Engineer: The target is the OmpA-like domain of BMEII0036, a putative type IV secretion system outer membrane lipoprotein from Brucella melitensis biotype 1.

Target sequence: WPARPPKQTVNVYFPQDVTVFRPTSAQINQLHTLLWPVPKHINVRGLTDNSCPPPGDTQVARVRALAIYNWLINQGVPASRITISYAPVKDYASNAPLSPGRVLNRRVDIEILRK

Starting antibody Fv, numbered sequentially along each chain: VH: QVQLVQSGAEVKKPGASVKVSCKASGYNFTIHRTHWVRQAPGQGLEWMGYIFTLADLTKYNEKFKGKATMTSDTSASTAYMELSSLRSDDTAVYYCARARNFDNNYLAYWGQGTTVTVSS VL: DIVMTQSPSTLSASVGDRVTITCKASQSVDSYLAWYQQKPGKAPKLLISDASKLQSGVPSRFSGSGSGTEFTLTISSLQPDDFATYFCQQTYTDRTTFGQGTKLEIK

Co-folded model of the target and the binder:
């Protein structure tokens, strides 16, 4: 039973025009493993695709982040341990062409901090 | 109990505008999307868009961009839809609707509908 | 937009008949599909969500099946209360769309 790393990130990808969080059974099991015992803090970051998103893409990222936040609350995570952000941060400057079938920035990153 | 009560029927001339209201009760208005659906006489259902006040997001069917404007008054728990530059083909019943839970868009609760008639 | 196409447009049937209405999507919607019943002058009523999940208070003679691009609504033994118009709806995307409707009439 190896020690858990102090920081783990789960990337949740959304199809185009989808803002509803639809976890698979595998994703639910993964998240339950990470959420118990309750982490010290969780950062929920909504991202957009491409470095210069059209108007409204930030609002879509906000809805996706809120969907994940609401799911975490419903799992019993205290709101005081969750921080939400919804705009591109570290991946914003990437202009590399996307591989076919890969969407790097239509996602929410769930960063779990144990220490 | 969840209720959506819409404003009464409207008769308008071409070129006018109309604002339909949808008053919500029995739930927290801000955490649920309020959808608008139209139905022209003898026709099927057509999704117009939704407003999601908590996320400050309004999403439109592209067909209705520039025609419809969706707003809300959170303190009154009321959604609004305004139609501008009315034409005879805007004659329809307009519904507001909501999913049972915030995690889907299956429309379980519907207003009674507001008939808008556009005639010269 | 994802186009939902229902067939038939009109269906005539008798009380006691087994009826099937189909809905075809222009692209996969997985299982994110609903069925609605609408009677004249009334708002639509949600019958089935997630392709096959019967809503509370809906009679067990109603059933739904399918995934991907093809879906069916079945009424196993038609009752007088079932004569109405039926709509499918995809909710795979936030830009939800309805089928054009199927009017179920008494023969």
């Amino acid at each position: 039973w190896p020690a858990r790393p102090p920081k783990q990130t789960v990337n949740v990808y959304f199809p185009q025009d989808v803002t509803v969080f639809r976890p698979t059974s595998a994703q639910i099991n993964q998240l339950h493993t990470l959420l118990w015992p309750v982490p010290k803090h969780i950062n929920v970051r909504g991202l957009t695709d491409n470095s210069c998103p059209p108007p409204g893409d930030t609002q879509v990222a906000r809805v996706r982040a809120l969907a994940i936040y609401n799911w975490l609350i419903n799992q019993g995570v205290p709101a005081s341990r969750i921080t939400i952000s919804y705009a591109p941060v570290k991946d914003y400057a990437s202009n590399a062409p996307l591989s076919p079938g890969r969407v790097l920035n239509r996602r929410v990153d769930i960063e779990i901090l144990r220490k | 109990q969840v209720q959506l009560v819409q404003s009464g029927a409207e008769v308008k001339k071409p070129g006018a505008s109309v604002k339909v209201s949808c008053k919500a009760s029995g739930y927290n208005f801000t955490i649920h999307r309020t959808h608008w659906v139209r139905q022209a006489p003898g026709q099927g259902l057509e999704w117009m868009g939704y407003i999601f006040t908590l996320a400050d997001l309004t999403k439109y069917n592209e067909k209705f961009k520039g025609k419809a404007t969706m707003t809300s008054d959170t303190s009154a728990s009321t959604a609004y839809m305004e139609l501008s530059s009315l034409r005879s083909d805007d004659t329809a019943v307009y519904y507001c609707a909501r999913a049972r839970n915030f995690d889907n868009n299956y429309l379980a609760y519907w207003g009674q509908g507001t008939t808008v008639t556009v005639s010269s | 937009d994802i186009v939902m196409t229902q067939s038939p447009s009109t269906l005539s049937a008798s009380v006691g008949d087994r009826v099937t209405i189909t809905c075809k999507a222009s692209q996969s919607v997985d299982s994110y599909l609903a069925w609605y019943q609408q009677k004249p002058g009334k708002a639509p009523k949600l019958l089935i969500s997630d392709a096959s999940k019967l809503q509370s208070g809906v009679p067990s003679r109603f059933s739904g099946s399918g995934s991907g691009t093809e879906f069916t609504l079945t009424i196993s033994s038609l009752q007088p209360d079932d004569f109405a118009t039926y709509f499918c709806q995809q909710t795979y995307t936030d830009r939800t769309t309805f089928g054009q409707g199927t009017k179920l009439e008494i023969k």

Analyst: Every structure here, and every gain, loss or neutral effect, is a computational estimate rather than a measurement.

Engineer: What does VL R95K, in CDR-L3, do?

Analyst: Predicted affinity falls. VL Arg95 only grazes target Asp17, yet with lysine the complex cannot be modelled reliably. The charge is preserved, and so faint a contact doesn't explain the loss. The starting design remains the incumbent.

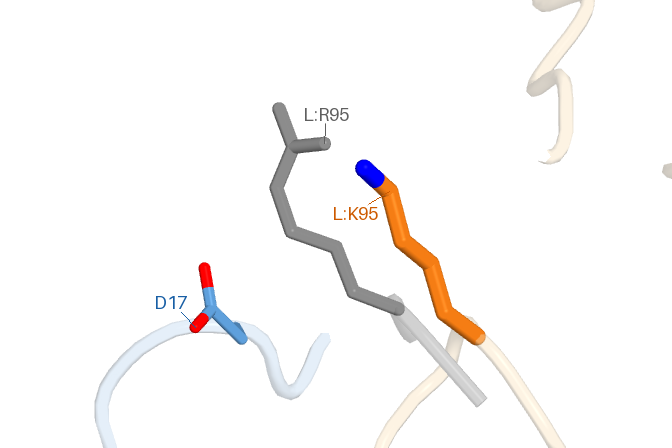
VL R95K beside target Asp17, with the old side chain gray, the new one orange and target residues blue. Throughout, dashed lines are the polar contacts of just the one model drawn; the text counts only contacts that most of the models share.

Engineer: And VH D103F, in CDR-H3?

Analyst: Predicted binding is far weaker. VH Asp103 sits at the edge of target Val20, and the phenylalanine design has no dependable placement. A large ring may not fit there, so aspartate stays.

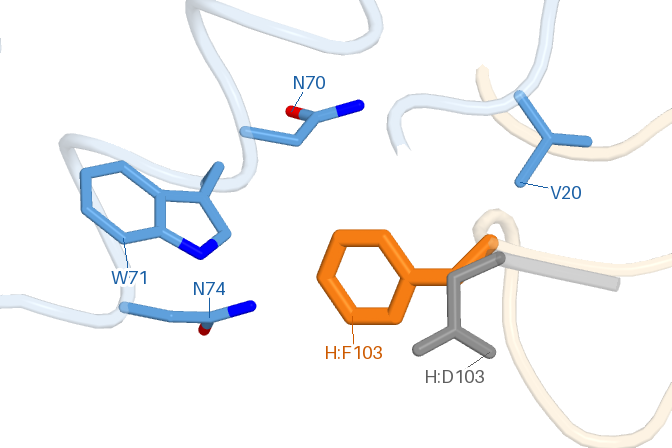
VH D103F with target Val20, Asn70, Trp71 and Asn74.

Engineer: What about its neighbour, with VH F102L?

Analyst: The predicted effect is neutral. Leucine rests against Asn70 on the target helix, as phenylalanine does. VH Leu57 gains contact with target Val60, while VH Leu54 loses its backbone hydrogen bond to target Arg62. The incumbent stands.

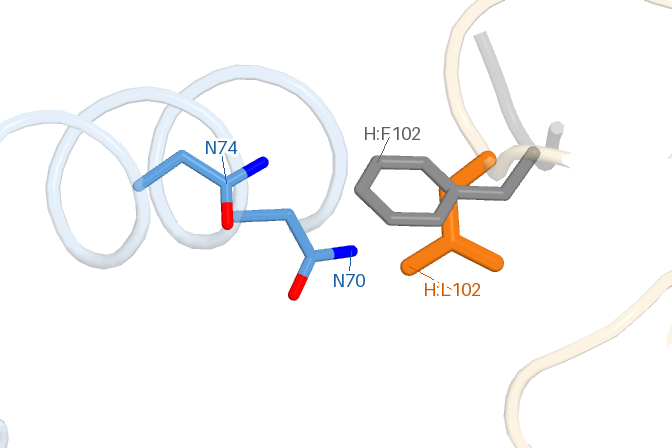
VH F102L with target Asn70 and Asn74.

Engineer: How does VH K59N fare in CDR-H2?

Analyst: Predicted affinity holds level, and the change is not kept. VH Lys59 brushes target Asp17, whereas asparagine makes no lasting contact, and VH Leu57 again reaches target Val60. The lysine's charge seems to contribute little.

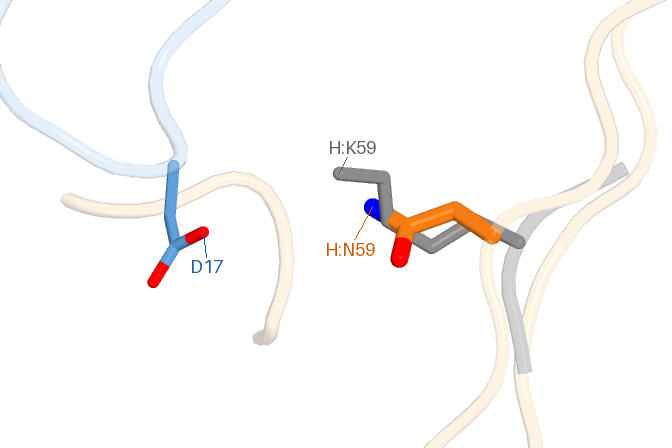
VH K59N near target Asp17.

Engineer: What happens with VH F102Q?

Analyst: Predicted affinity rises. Glutamine keeps the packing against target Asn70 and adds a hydrogen bond to it. Amides can both donate and accept hydrogen bonds, so this pairing plausibly explains the gain. This design becomes the incumbent.

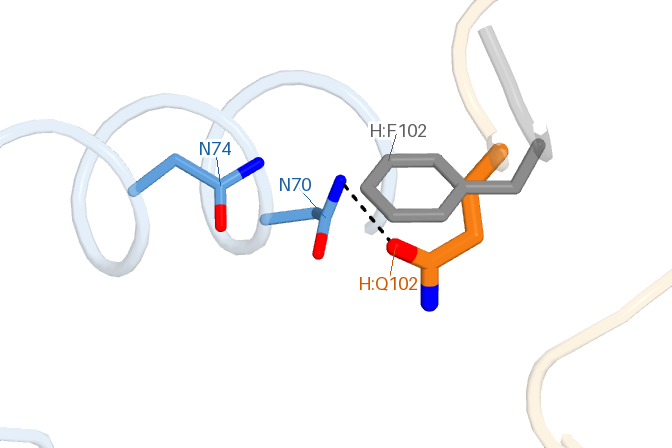
VH F102Q with target Asn70 and Asn74.

Engineer: And VH R33W + VH A55I, across CDR-H1 and CDR-H2?

Analyst: The predicted effect is strongly negative. In the incumbent, VH Arg33 hydrogen-bonds to target Thr19, and VH Ala55 lies against target Arg62 and Val63. The new design has no trustworthy binding geometry and is dropped. Losing the polar bond or crowding the helix could be responsible.

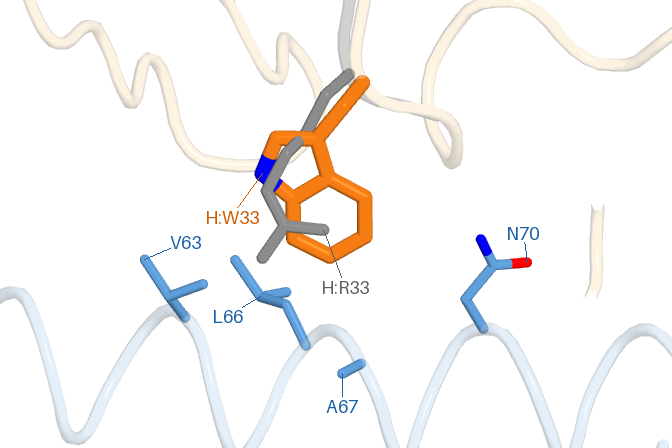
VH R33W, with the old binder overlaid on the new pose, near target Val63, Leu66, Ala67 and Asn70.

Engineer: What of VH F52W + VH N104W + VL Y32E, in CDR-H2, CDR-H3 and CDR-L1?

Analyst: They are expected to hurt badly, so none is kept. VH Phe52 meets target Val63, VH Asn104 skims target Val20, and VL Tyr32 lies against target Arg22. Their replacements cannot be placed with confidence. The tryptophans may be too bulky, but no single change can be blamed.

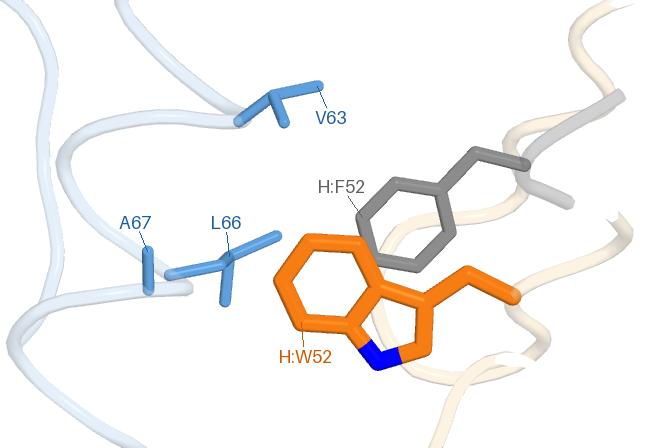
VH F52W with target Val63, Leu66 and Ala67.

Engineer: How about VH L57Y + VH D103N + VH N105L, in CDR-H2 and CDR-H3?

Analyst: Predicted binding is stronger, and all three enter the incumbent. VH Tyr57 retains leucine's contacts with target Gln59 and Val63 and adds Val60. VH Leu105 settles against target Val20, which asparagine only grazed. VH Asn103 lightly touches target Val20, Phe21, Arg22 and Trp71. Covering more nonpolar surface may outweigh the loss of the hydrogen bond from VH Gln102 to target Asn70, though the changes' shares are unknown.

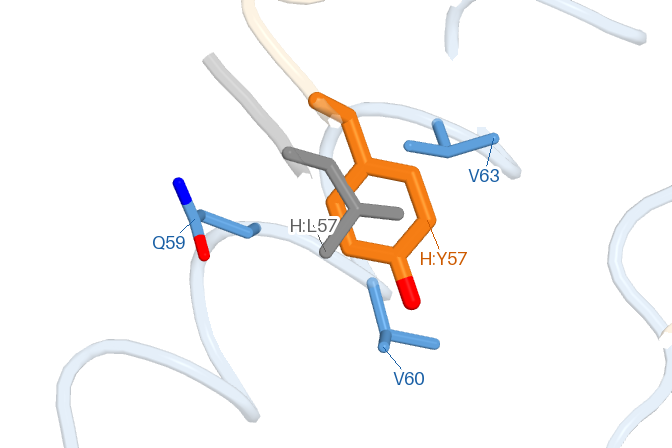
VH L57Y with target Gln59, Val60 and Val63.

Engineer: What does VL Y32I do?

Analyst: It is predicted to diminish binding. Isoleucine still meets target Arg22, and packing even appears between VH Gln102 and target Asn70, and between VL Tyr92 and target Pro15. A flat aromatic ring may suit arginine's charged group better than a branched chain does. Tyrosine stays.

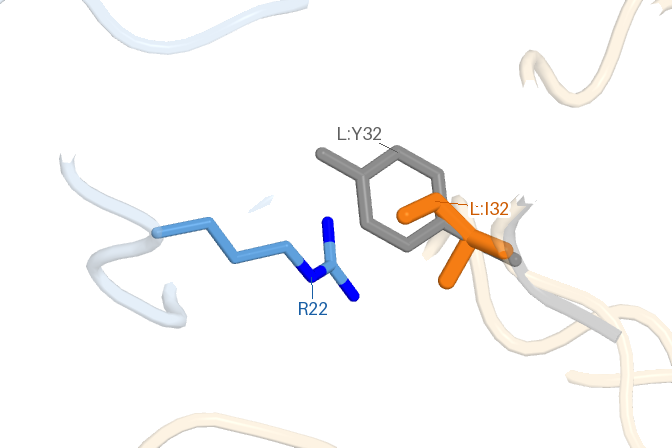
VL Y32I beside target Arg22.

Engineer: And VH Y50L + VH D56T + VH Q102E, in CDR-H2 and CDR-H3?

Analyst: Predicted affinity falls, so the incumbent holds. VH Leu50 loses tyrosine's light touch on target Thr19, and VH Glu102 loses glutamine's on target Asn70 and Asn74. VH Thr56 preserves the backbone hydrogen bond to target Gln59, but VH Tyr57 leaves target Val60. New contacts, including a salt bridge from VL Arg95 to target Asp17, apparently don't compensate.

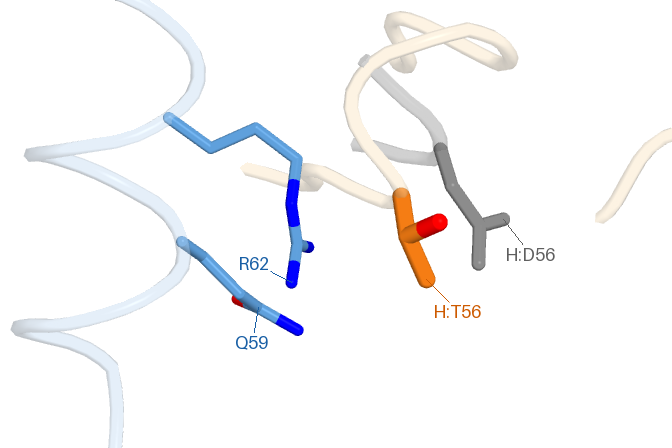
VH D56T with target Gln59 and Arg62.

Engineer: What about VH L54Y, in CDR-H2?

Analyst: The predicted effect is negative. Tyrosine still contacts target Leu66, but the backbone hydrogen bond to target Arg62 disappears. That bond also vanishes in the neutral VH F102L design, so the ring's fit may matter more. Leucine is retained.

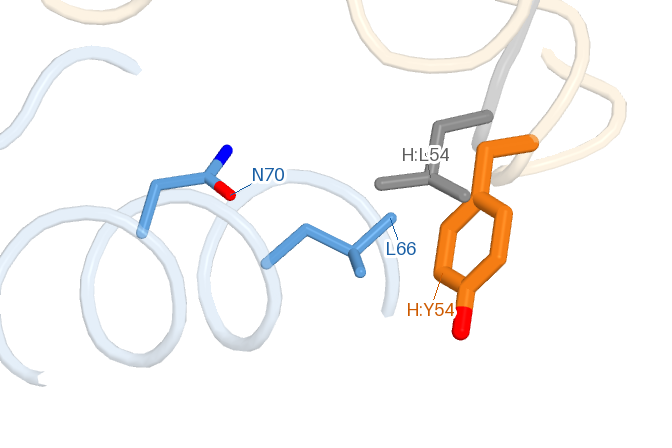
VH L54Y with target Leu66 and Asn70.

Engineer: How does VL T93R fare in CDR-L3?

Analyst: Predicted binding is about the same. Arginine keeps threonine's contact with target Asp17 and adds a hydrogen bond to the backbone of target Gln16. Restraining a long, flexible side chain may cost what the bond returns. The change is not adopted.

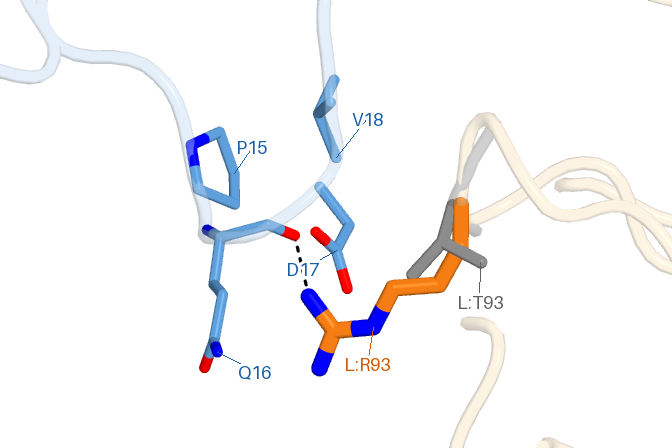
VL T93R with target Pro15, Gln16, Asp17 and Val18.

Engineer: And VH L105P?

Analyst: It is expected to hurt slightly, so leucine stays. Proline only skims target Val20 and Arg22, giving up leucine's packing on the valine, and VH Tyr57 loses target Val60. New hydrogen bonds, from the VH Ile31 backbone to target Asn70 and from VH Arg33 to the target Thr19 backbone, may soften the loss.

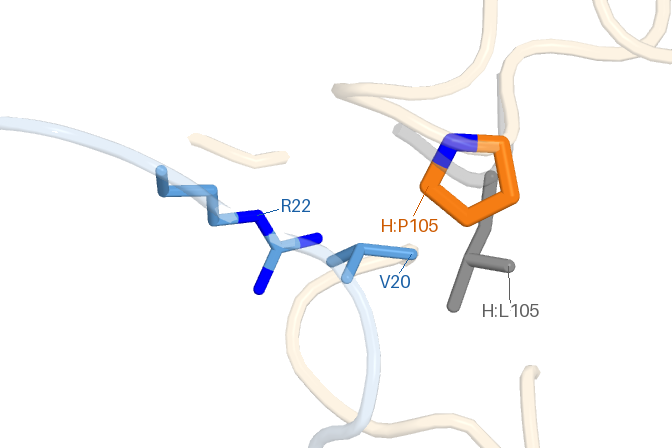
VH L105P with target Val20 and Arg22.

Engineer: What happens with VH F52V + VH Q102F?

Analyst: The pair is predicted to boost binding and joins the incumbent. VH Val52 maintains contact with target Val63. Where glutamine had only glancing contacts, VH Phe102 lies across target Val63, Leu66, Ala67 and Asn70. VH Asn103 now packs against target Phe21 and hydrogen-bonds to the target Ala67 backbone, while VH Arg33 adds a bond to the target Thr19 backbone.

In the starting design, the same phenylalanine packs only against target Asn70. The smaller valine may give it room to reach the hydrophobic face of the helix, although the other retained changes could contribute too.

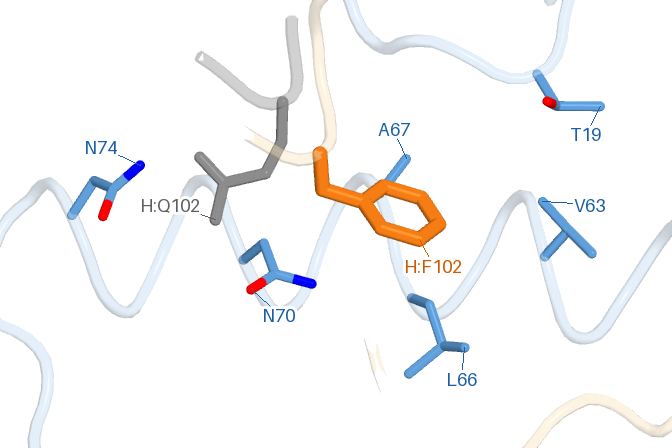
VH Q102F with target Thr19, Val63, Leu66, Ala67, Asn70 and Asn74.

Engineer: What of VH N104E + VL R95S?

Analyst: Predicted affinity is essentially unchanged, and the incumbent stands. VH Glu104 is as marginal to target Val20 as asparagine is. Unlike arginine, which has no stable contact here, VL Ser95 hydrogen-bonds to target Asp17 through both backbone and side chain. VH Lys59 also forms a salt bridge with that aspartate. These bonds may merely replace ones to water.

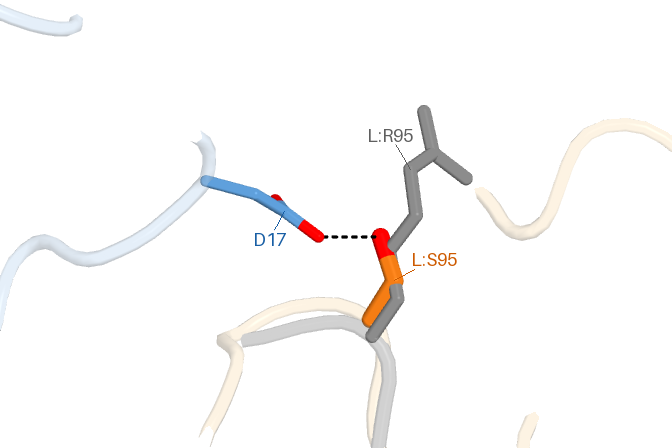
VL R95S beside target Asp17.

Engineer: And VH F102T + VH N104W?

Analyst: Predicted binding is weaker. VH Thr102 hydrogen-bonds to target Asn70 but gives up Val63, Leu66 and Ala67, and VH Asn103 loses its packing with target Phe21. Despite its size, VH Trp104 hardly reaches target Val20. Uncovering the helix is a likely cause, though the changes aren't separated. Neither is kept.

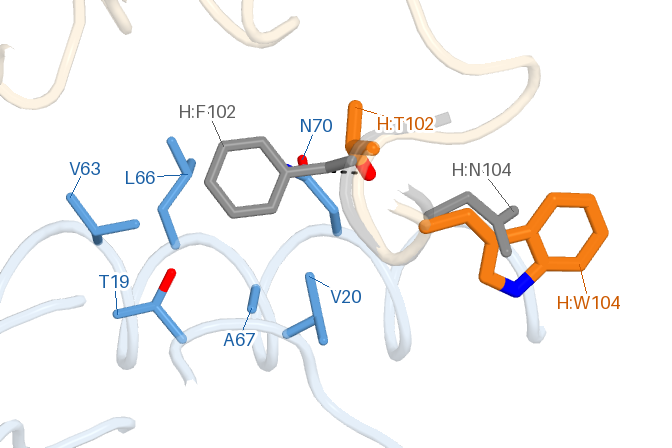
VH F102T + VH N104W with target Thr19, Val20, Val63, Leu66, Ala67 and Asn70.

Engineer: How about VH D56H + VH L105W?

Analyst: Predicted affinity falls sharply, and both are dropped. VH His56 makes a backbone hydrogen bond to target Gln59, which aspartate only brushes in the incumbent, and VH Trp105 still meets target Val20. However, VL Asp94 loses its packing and backbone pairing with target Asp17. The tryptophan's bulk may push the light chain off that loop.

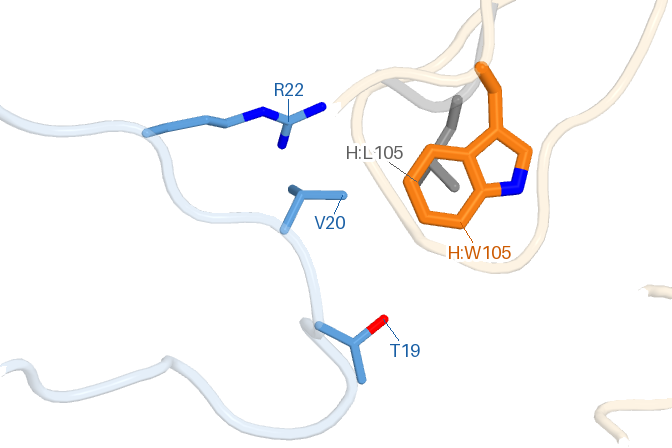
VH L105W with target Thr19, Val20 and Arg22.

Engineer: What does VL Y92E do in CDR-L3?

Analyst: It is expected to make little difference, so tyrosine stays. The hydrogen bond to target Arg22 comes from the binder's backbone and survives, which may explain the tolerance. Other shifts include a new salt bridge from VL Arg95 to target Asp17 and lost packing between VH Leu54 and target Leu66.

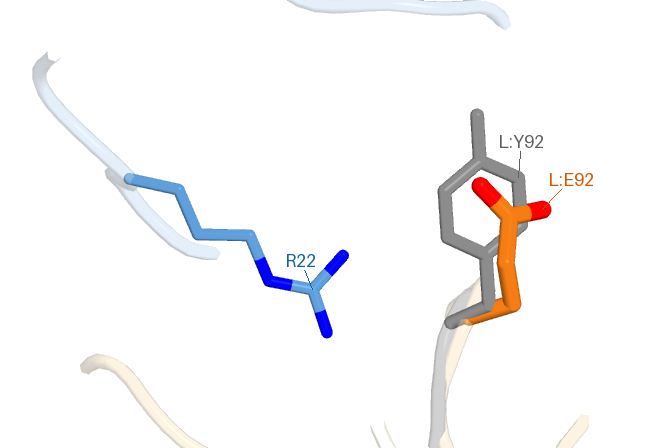
VL Y92E beside target Arg22.

Engineer: Which design is best overall?

Analyst: The one carrying VH F52V + VH L57Y + VH D103N + VH N105L, with VH position 102 back at phenylalanine. Its predicted binding is far stronger than the starting design's, and its interface is modelled with confidence.

Its sequence: VH: QVQLVQSGAEVKKPGASVKVSCKASGYNFTIHRTHWVRQAPGQGLEWMGYIVTLADYTKYNEKFKGKATMTSDTSASTAYMELSSLRSDDTAVYYCARARNFNNLYLAYWGQGTTVTVSS VL: DIVMTQSPSTLSASVGDRVTITCKASQSVDSYLAWYQQKPGKAPKLLISDASKLQSGVPSRFSGSGSGTEFTLTISSLQPDDFATYFCQQTYTDRTTFGQGTKLEIK

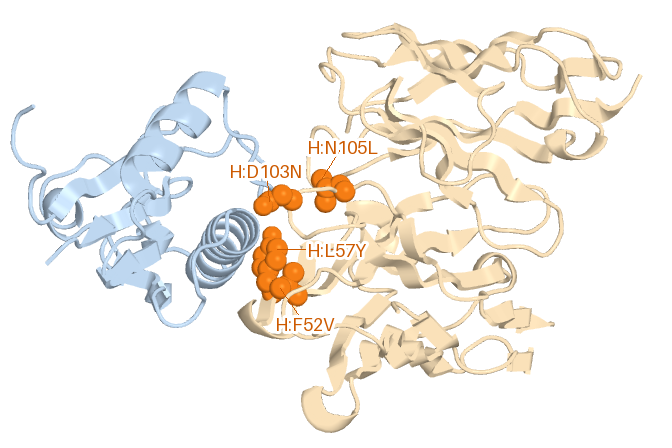
The final complex, with the target pale blue, the binder pale orange and side chains that differ from the start as orange spheres.

Engineer: So what does this target want from a binder?

Analyst: The predictions favor nonpolar cover for the target helix from Gln59 to Asn70: aromatic rings at VH 57 and 102, alongside the smaller VH Val52, Leu54 and Ala55. Context matters, since glutamine is preferred at VH 102 in the starting surroundings.

On the target loop, they favor hydrogen bonds to Thr19 from VH Arg33, VH Tyr50 and VL Asp94, with the last also pairing with the target Asp17 backbone. VH Leu105 suits target Val20, and the small amide of VH Asn103 bridges the backbones of target Phe21 and Ala67. Target Arg22 takes the ring of VL Tyr32 and backbone bonds from VL Thr91 and Tyr92.

Extra polar bonds around target Gln16 and Asp17 bring no clear predicted gain. The predictions disfavor lysine at VL 95, losing the ring at VL 32, and adding one at VH 54 or 103. They also disfavor every design that introduces tryptophan, though it always arrives with other changes.